# Fitting a nanobody to replication factor A protein 3

This site on replication factor A protein 3, from the yeast family Metschnikowiaceae, poses a mixed chemical problem. Its strands display hydrophobic side chains among hydroxyl groups and charges of both signs, so a binder must cover the oily surface without leaving buried polar groups unpaired. Here the binder is a nanobody, and all structures and effects on binding are computed, not measured.

The target sequence, possibly one domain of the protein: MDGASVRVLASTIKDFGGRVVRVVGSVENIDFGSNTATINADGPIQVILNGGEDLEVGKIFEIIGKVSASDYKIHFYSSTRFSDNTNLELHNKLAAFVPKVPELFY

The starting nanobody: QLQLVESGGGLVQAGGSMRLSCAASGFTDIVEMGWHRQAPGKQRELVAKIGKDGTAYDDSVKGRFTISRDNTKNTVYLQMNSLKVEDTAVYYCAALVIRDDVVSQYWGQGTQVTVSS

A model of the two together, with the target as the first chain:
Amino acid sequence: MDGASVRVLASTIKDFGGRVVRVVGSVENIDFGSNTATINADGPIQVILNGGEDLEVGKIFEIIGKVSASDYKIHFYSSTRFSDNTNLELHNKLAAFVPKVPELFY
Amino acid sequence: QLQLVESGGGLVQAGGSMRLSCAASGFTDIVEMGWHRQAPGKQRELVAKIGKDGTAYDDSVKGRFTISRDNTKNTVYLQMNSLKVEDTAVYYCAALVIRDDVVSQYWGQGTQVTVSS
Repeated sequence: MDGASVRVLASTIKDFGGRVVRVVGSVENIDFGSNTATINADGPIQVILNGGEDLEVGKIFEIIGKVSASDYKIHFYSSTRFSDNTNLELHNKLAAFVPKVPELFY
Repeated sequence: QLQLVESGGGLVQAGGSMRLSCAASGFTDIVEMGWHRQAPGKQRELVAKIGKDGTAYDDSVKGRFTISRDNTKNTVYLQMNSLKVEDTAVYYCAALVIRDDVVSQYWGQGTQVTVSS
């Protein structure tokens, strides 16, 4: 993918260790003590925060970051807030499809 | 100097149309451009984006708004049709740059779109 990132879910993230990815999901929790957030993308994904993030619990974001090859947490790079009307089920279906036919989505 | 410059905003009646433009200058590695909007009292949210992987739209604007890009000038356009009062917002152009695993997002100054009933 020429500078673009592949979209992942909790079930597919293990295939992408060491890569920059996108995840679209709702913010379930922000733990300021451990500096992490949990994103629900058809399952939980842990995101390691850098500070200055505008994440809000209960809201939908697209997060770009690098997947750790060792524990499959995402190191946060950027986020984009999506509207509350976002169809997460469609986003989850599209993300699940990409790893099976990557040439069609690059 | 890296710049994103929006133009085309203004006042329009509901049901009308408006076209926004955003010119990116000084960039060499833009992978994605898009439009975001911030309504009064709300946070900035995605409206539409375009990159090599295609386009994406917020569900509330799908079928009414069209994003397009002139790759020779790194210019993106947002054609807004069938405008509604709830489309009233400051519209910001954004450019996503990924270079050697460094991800940066750049923003324009914004252009006001006001839809009157």

Residues are numbered sequentially along each chain, not by an antibody scheme. At the start, the binder's Glu32, Glu45, Lys49 and Asp101 form salt bridges with the target's Arg22, Arg81, Glu62 and Lys66, respectively. Binder Leu46 rests on target Thr80 and Phe82 and shares a backbone hydrogen bond with Arg81.

Each step mutates the template, meaning the best design so far, and is compared with it. Mutations carry forward only when a variant becomes the new template.

## CDR3 against the target's strands

The binder bearing valine 103 to leucine is predicted to fall far short of the template. Val103 sits against the target's Ile64 and Tyr77, whereas the leucine variant cannot be placed reliably on the target. Leucine is also hydrophobic, but it is longer and branches farther from the backbone, which suggests a problem of shape.

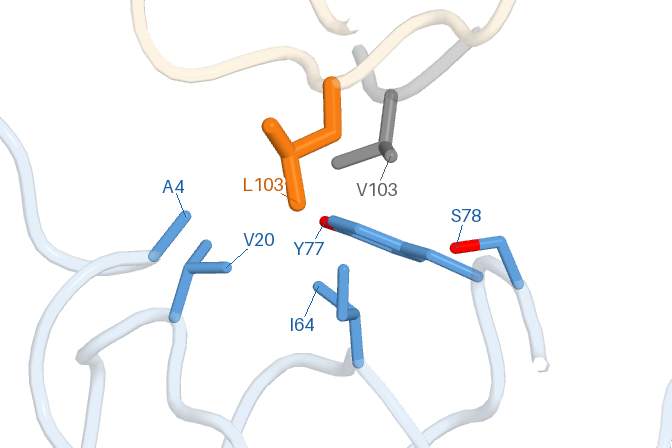
Valine 103 to leucine near target Ile64 and Tyr77, with the old side chain gray, the new one orange and target residues blue. Dashes in these pictures mark polar contacts in a single prediction; a bond that most other predictions lack is treated as absent in the text.

## CDR2, CDR1 and the target's amino terminus

My prediction is that aspartate 53 to valine greatly weakens binding. In CDR2, Asp53 only grazes the target's Met1, Ser5, Phe105 and Tyr106, yet without it the model finds no convincing arrangement. Such light contacts do not explain so large a loss.

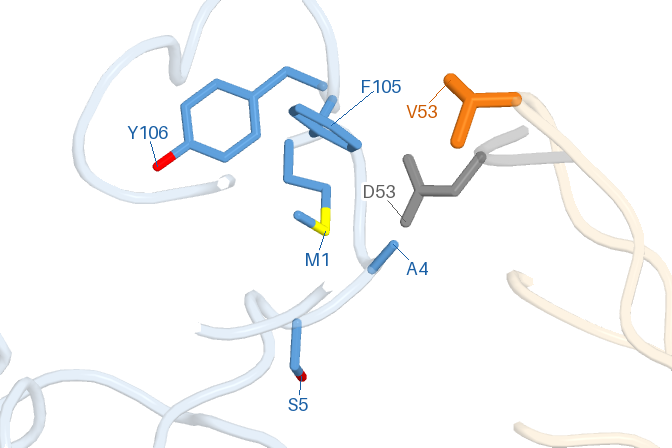
Aspartate 53 to valine, overlaid on the template's pose near target Met1, Ser5, Phe105 and Tyr106.

If we mutate lysine 52 to leucine, we can expect much looser binding. This CDR2 lysine has no stable partner in the starting complex, and the variant's position is uncertain. Its positive charge or its affinity for water may matter, but the contacts give no answer.

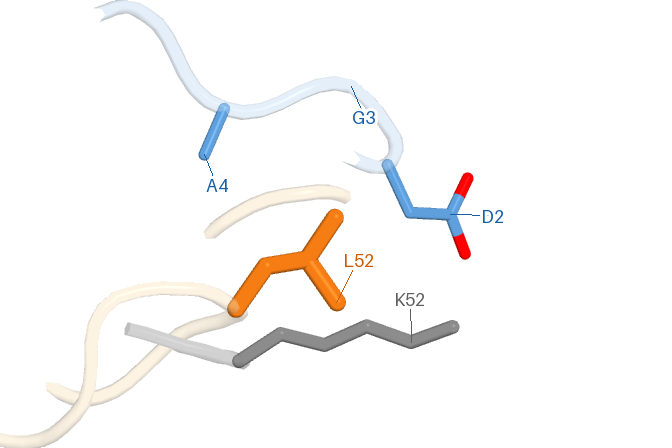
Lysine 52 to leucine, overlaid on the template's pose near target Asp2, Gly3 and Ala4.

For valine 31 to threonine, the predicted change in binding is an increase. Val31, in CDR1, brushes target Asp2, while threonine makes no lasting contact. A hydroxyl in place of a methyl may suit this polar edge in the present template, although no new bond accounts for the gain. This variant becomes the template.

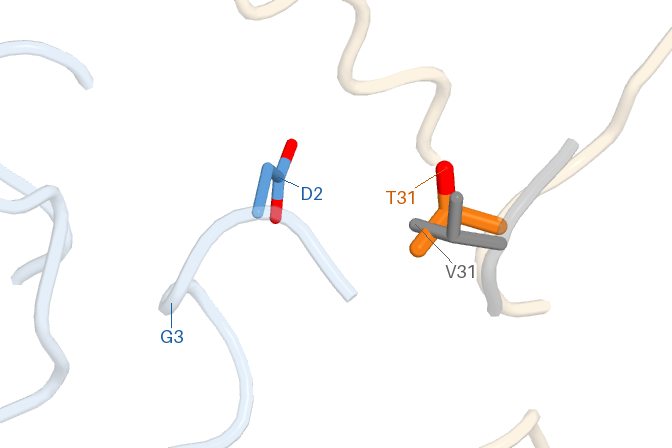
Valine 31 to threonine beside target Asp2 and Gly3.

On this new background, the binder bearing lysine 52 to leucine is predicted to underperform the template badly. Lys52 now lies against target Met1, but the leucine variant has no dependable pose. A hydrophobic neighbor is apparently not enough reason to give up the charge.

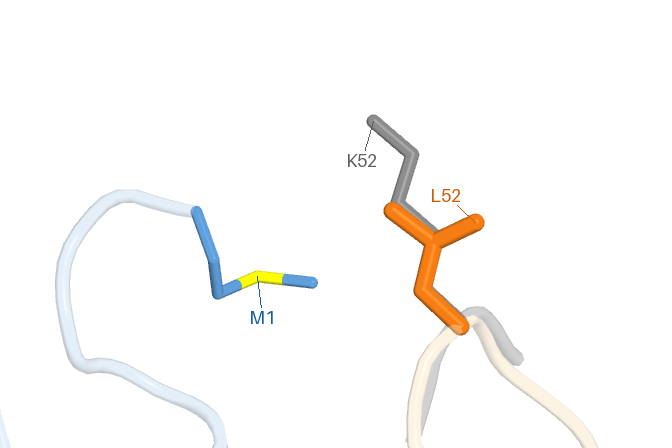
Lysine 52 to leucine, overlaid on the template's pose beside target Met1.

## CDR3 and CDR2 across the site

I expect isoleucine 98 to phenylalanine to leave binding about unchanged. Ile98, in CDR3, touches target Ala4, and the larger aromatic ring reaches Gly3 and Val20 as well. Covering more surface brings no clear benefit here, so the template keeps isoleucine.

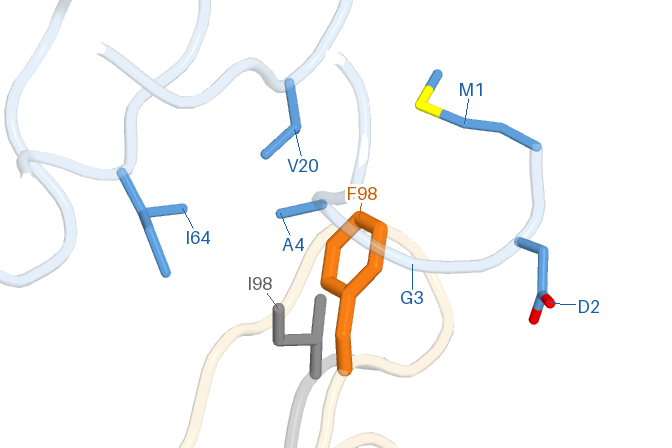
Isoleucine 98 to phenylalanine among target Gly3, Ala4 and Val20.

If we introduce aspartate 58 to glutamate, arginine 99 to asparagine and glutamine 105 to tyrosine together, the model predicts looser binding. In the template, Asp58 of CDR2 hydrogen-bonds to target Ser83. In CDR3, Arg99 has no regular partner and Gln105 skims target Ser78 through Thr80. The variant cannot be positioned with confidence. Glutamate's extra carbon might disturb the bond to serine, but any of the three mutations could be responsible.

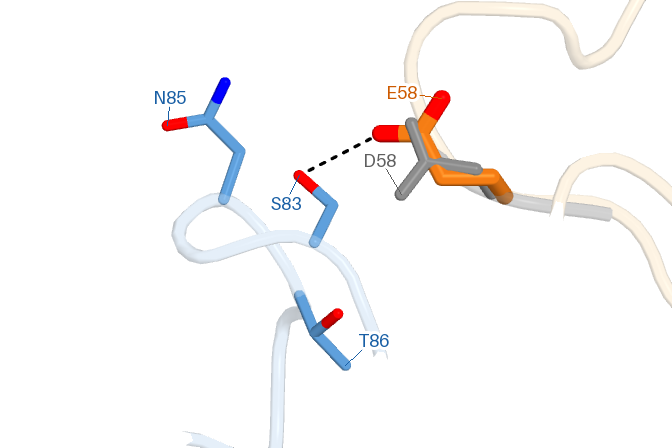
Aspartate 58 to glutamate near target Ser83, Asn85 and Thr86.

For lysine 52 to leucine, alanine 56 to serine and valine 103 to leucine combined, the computed change in binding is a large decrease. Lys52 meets target Met1 and Val103 meets target Ile64 and Tyr77, while Ala56 of CDR2 has no consistent contact. No reliable complex emerges for the variant. Each leucine has been damaging alone, so we learn little about the serine.

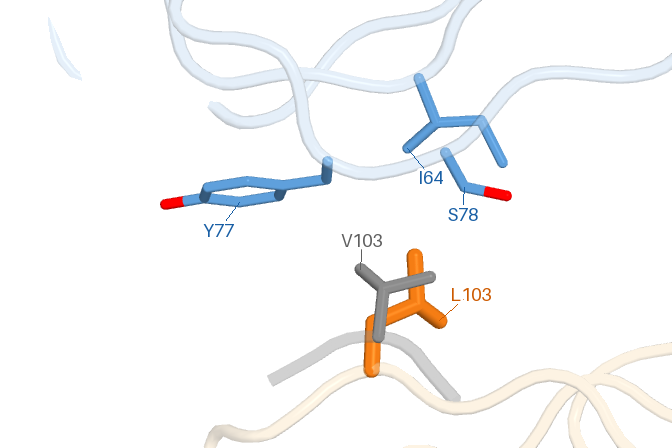
Valine 103 to leucine, overlaid on the template's pose near target Ile64, Tyr77 and Ser78.

The binder bearing threonine 55 to alanine, valine 102 to arginine and valine 103 to leucine is predicted to do far worse than the template. Neither Thr55 in CDR2 nor Val102 in CDR3 steadily engages the target, and the variant's placement is unresolved. Disturbing position 103 against target Ile64 and Tyr77 could be enough, though the other mutations may contribute.

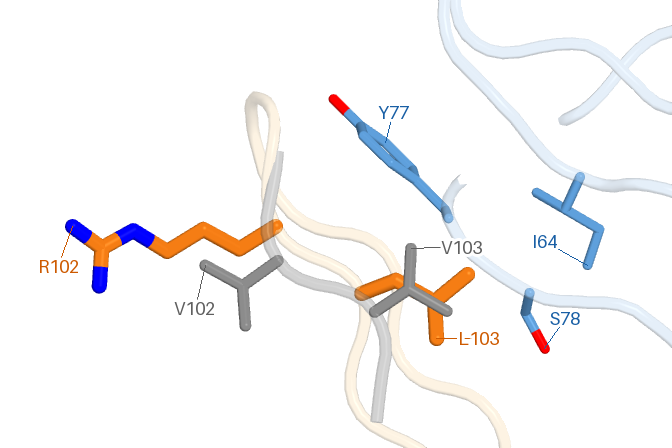
Valine 103 to leucine and valine 102 to arginine near target Ile64, Tyr77 and Ser78.

My prediction is that aspartate 58 to histidine sharply weakens binding. The small carboxylate that bonds to target Ser83 gives way to a bulkier, mostly neutral ring, and no trustworthy pose remains. This target loop seems to prefer aspartate's size, its charge or both.

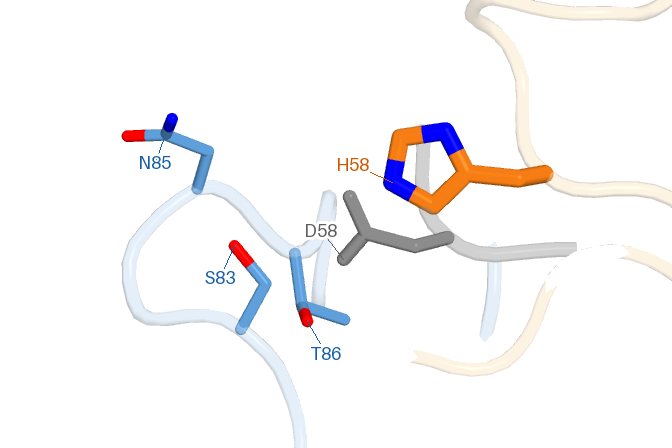
Aspartate 58 to histidine near target Ser83, Asn85 and Thr86.

## The polar contacts of CDR3 and CDR1

If we mutate glutamine 105 to lysine, we can expect tighter binding. Glutamine only skims the target strand from Ser78 to Thr80, whereas lysine hydrogen-bonds to the backbone of Ser79 and to Thr80. Its long, flexible chain plausibly brings a hydrogen-bond donor within reach of these oxygens. Elsewhere, binder Asp101 gains packing against target Lys66. Lys105 joins Thr31 in the template.

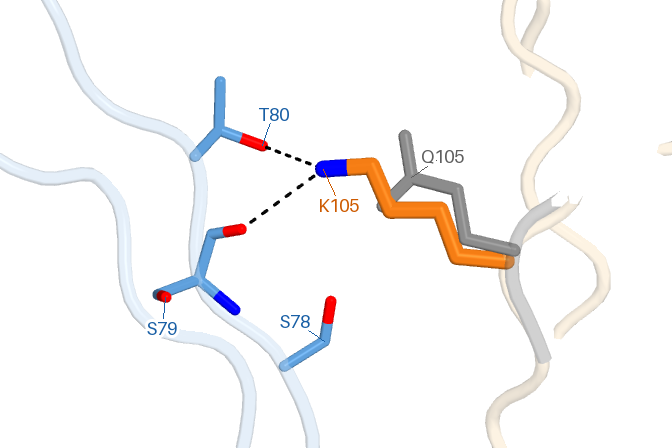
Glutamine 105 to lysine beside target Ser78, Ser79 and Thr80.

For aspartate 29 to serine, the predicted change in binding is essentially none. Asp29, in CDR1, lies at the fringe of target Asp2, and serine holds no contact. Removing one of two neighboring negative charges might seem helpful, but these probably interact too little to matter. The template stays as it is.

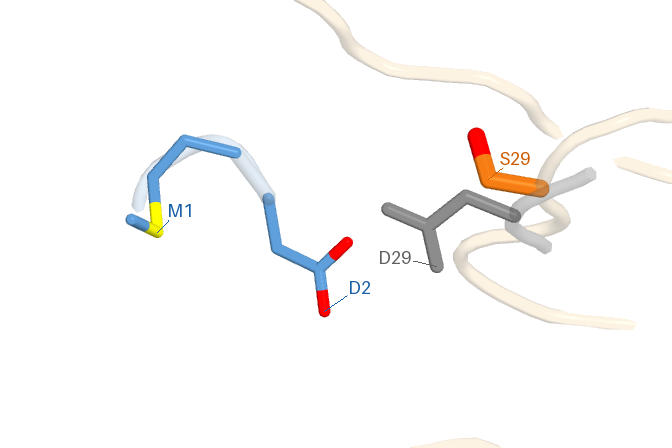
Aspartate 29 to serine near target Met1 and Asp2.

The binder bearing threonine 31 to valine, lysine 52 to leucine and lysine 105 to aspartate is predicted to trail the template by a wide margin. In this template, Thr31 rests on target Gly3, and Lys52 forms a salt bridge with target Asp2. The variant has no credible pose. Leucine cannot make that bridge, and an aspartate side chain cannot donate hydrogen bonds as Lys105 does, but their separate costs here are unknown.

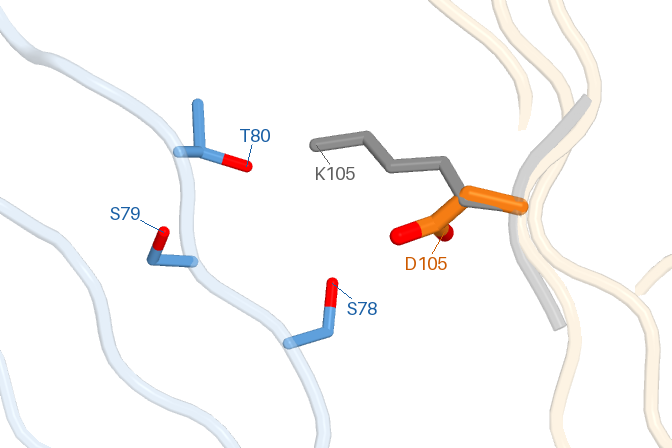
Lysine 105 to aspartate, overlaid on the template's pose beside target Ser78, Ser79 and Thr80.

## The hydrophobic patch and its rim

I expect valine 103 to alanine to weaken binding. Both side chains contact target Tyr77, but alanine has two fewer carbons and presumably covers less of the ring. Taken with the larger predicted loss for leucine, this suggests that the space is about the size of valine.

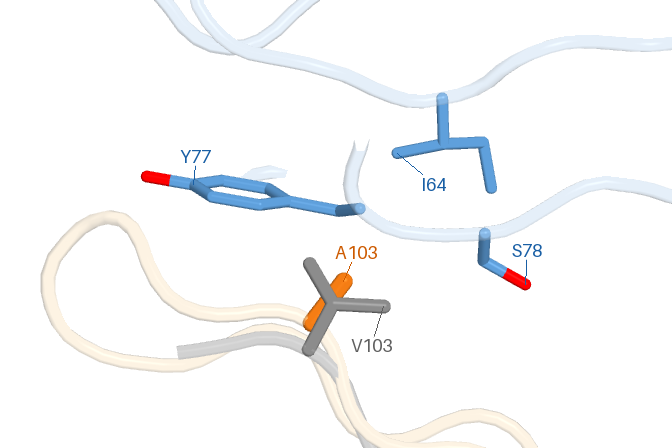
Valine 103 to alanine near target Ile64, Tyr77 and Ser78.

If we introduce aspartate 29 to histidine, threonine 31 to valine and isoleucine 98 to phenylalanine, the model predicts tighter binding. His29 gives up a faint contact with target Asp2, and position 31 shifts from target Gly3 to Asp2. Phe98 settles on target Gly3 and Val20, where isoleucine only brushes the target's amino terminus and Arg22. Binder Val102 also gains contact with target Tyr77, while Leu96 and Asp101 lose their packing on target Ile64 and Lys66, respectively.

All three mutations enter the template, and none can take the credit alone. In earlier backgrounds, Phe98 is neutral and Val31 ranks below threonine, so their effects may depend on their neighbors.

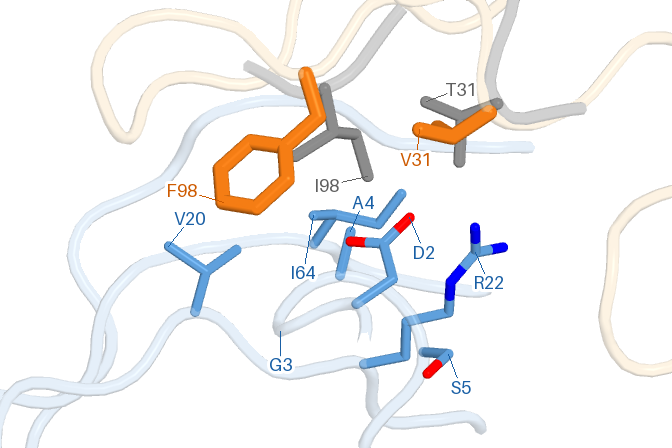
Isoleucine 98 to phenylalanine and threonine 31 to valine near target Asp2, Gly3 and Val20.

For leucine 96 to arginine, the computed change in binding is a steep decrease. Leu96, in CDR3, now lightly touches target Arg22, Ile64 and Ser78, and the variant cannot be docked convincingly. A long, positive side chain would probably be crowded here and repelled by Arg22.

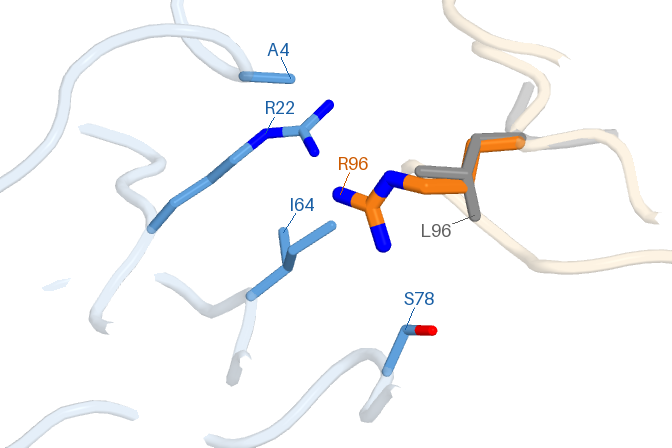
Leucine 96 to arginine, overlaid on the template's pose near target Arg22, Ile64 and Ser78.

The binder bearing leucine 96 to tyrosine is predicted to perform far below the template. With a rigid ring in place of leucine beside target Ile64, the pose is again uncertain. Because tyrosine is uncharged, bulk is the simpler explanation for both results. Light contact need not mean spare room.

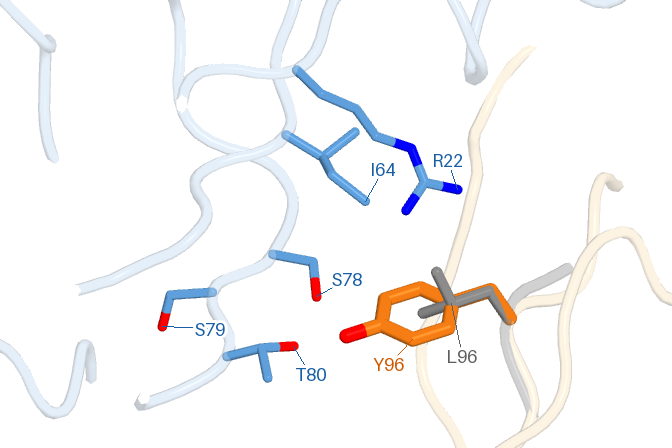
Leucine 96 to tyrosine, overlaid on the template's pose near target Arg22, Ile64 and Ser78.

My prediction is that phenylalanine 98 to isoleucine, valine 102 to arginine and lysine 105 to glutamine together weaken binding greatly. Position 98 leaves target Gly3 and Val20 and merely grazes Ser5, while position 102 loses target Tyr77. Gln105 bonds to target Ser78 instead of Ser79 and Thr80. Elsewhere, binder Glu45 gains a salt bridge with target Arg81 and Leu96 regains target Ile64, but Leu46 loses its packing on target Thr80. The losses apparently outweigh the gains, though no single mutation can be blamed.

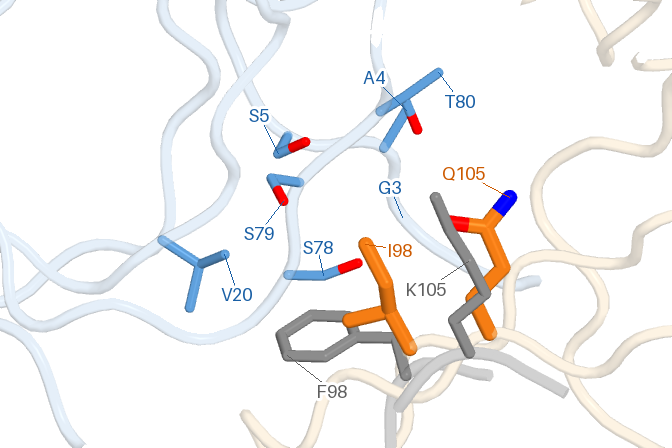
Phenylalanine 98 to isoleucine and lysine 105 to glutamine near target Gly3, Val20 and Ser78 through Thr80.

## The whole interface

The best design in the series differs from the start by aspartate 29 to histidine, isoleucine 98 to phenylalanine and glutamine 105 to lysine, with position 31 back at valine. Its interface is modelled confidently, and its predicted binding is far better than that of the start.

Its sequence: QLQLVESGGGLVQAGGSMRLSCAASGFTHIVEMGWHRQAPGKQRELVAKIGKDGTAYDDSVKGRFTISRDNTKNTVYLQMNSLKVEDTAVYYCAALVFRDDVVSKYWGQGTQVTVSS

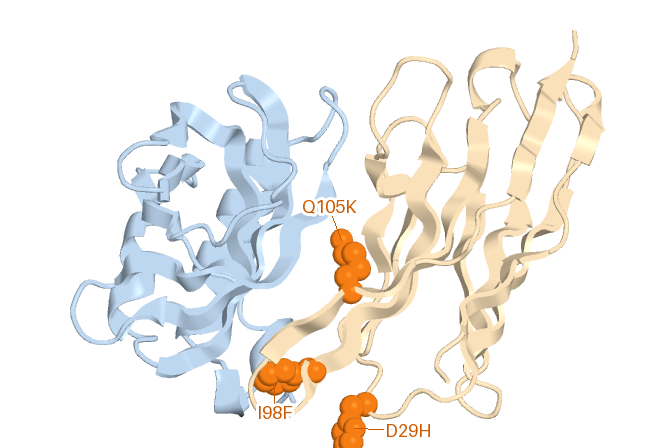
The final complex, with the target pale blue, the binder pale orange and side chains that differ from the start as orange spheres.

The predictions favor a binder with closely fitted hydrophobic side chains in CDR3: valine at 103 against target Ile64 and Tyr77, and leucine at 96. Phe98 on target Gly3 and Val20, and Val102 on target Tyr77, belong to the best combination, though neither shows a benefit in isolation.

Around this patch, they favor lysine at 105 for target Ser79 and Thr80, and aspartate at 58 for target Ser83. Binder Lys52 and Asp53 are also preferred despite their variable or faint contacts. The salt bridges from binder Glu32, Lys49 and Asp101 and the framework contacts of Leu46 appear in both the starting and best designs, but are untested by mutation.

The predictions argue against lengthening or shortening the binder's side chain at 103, adding bulk at 96, placing histidine at 58, and trading the charges at 52 and 53 for hydrophobic groups.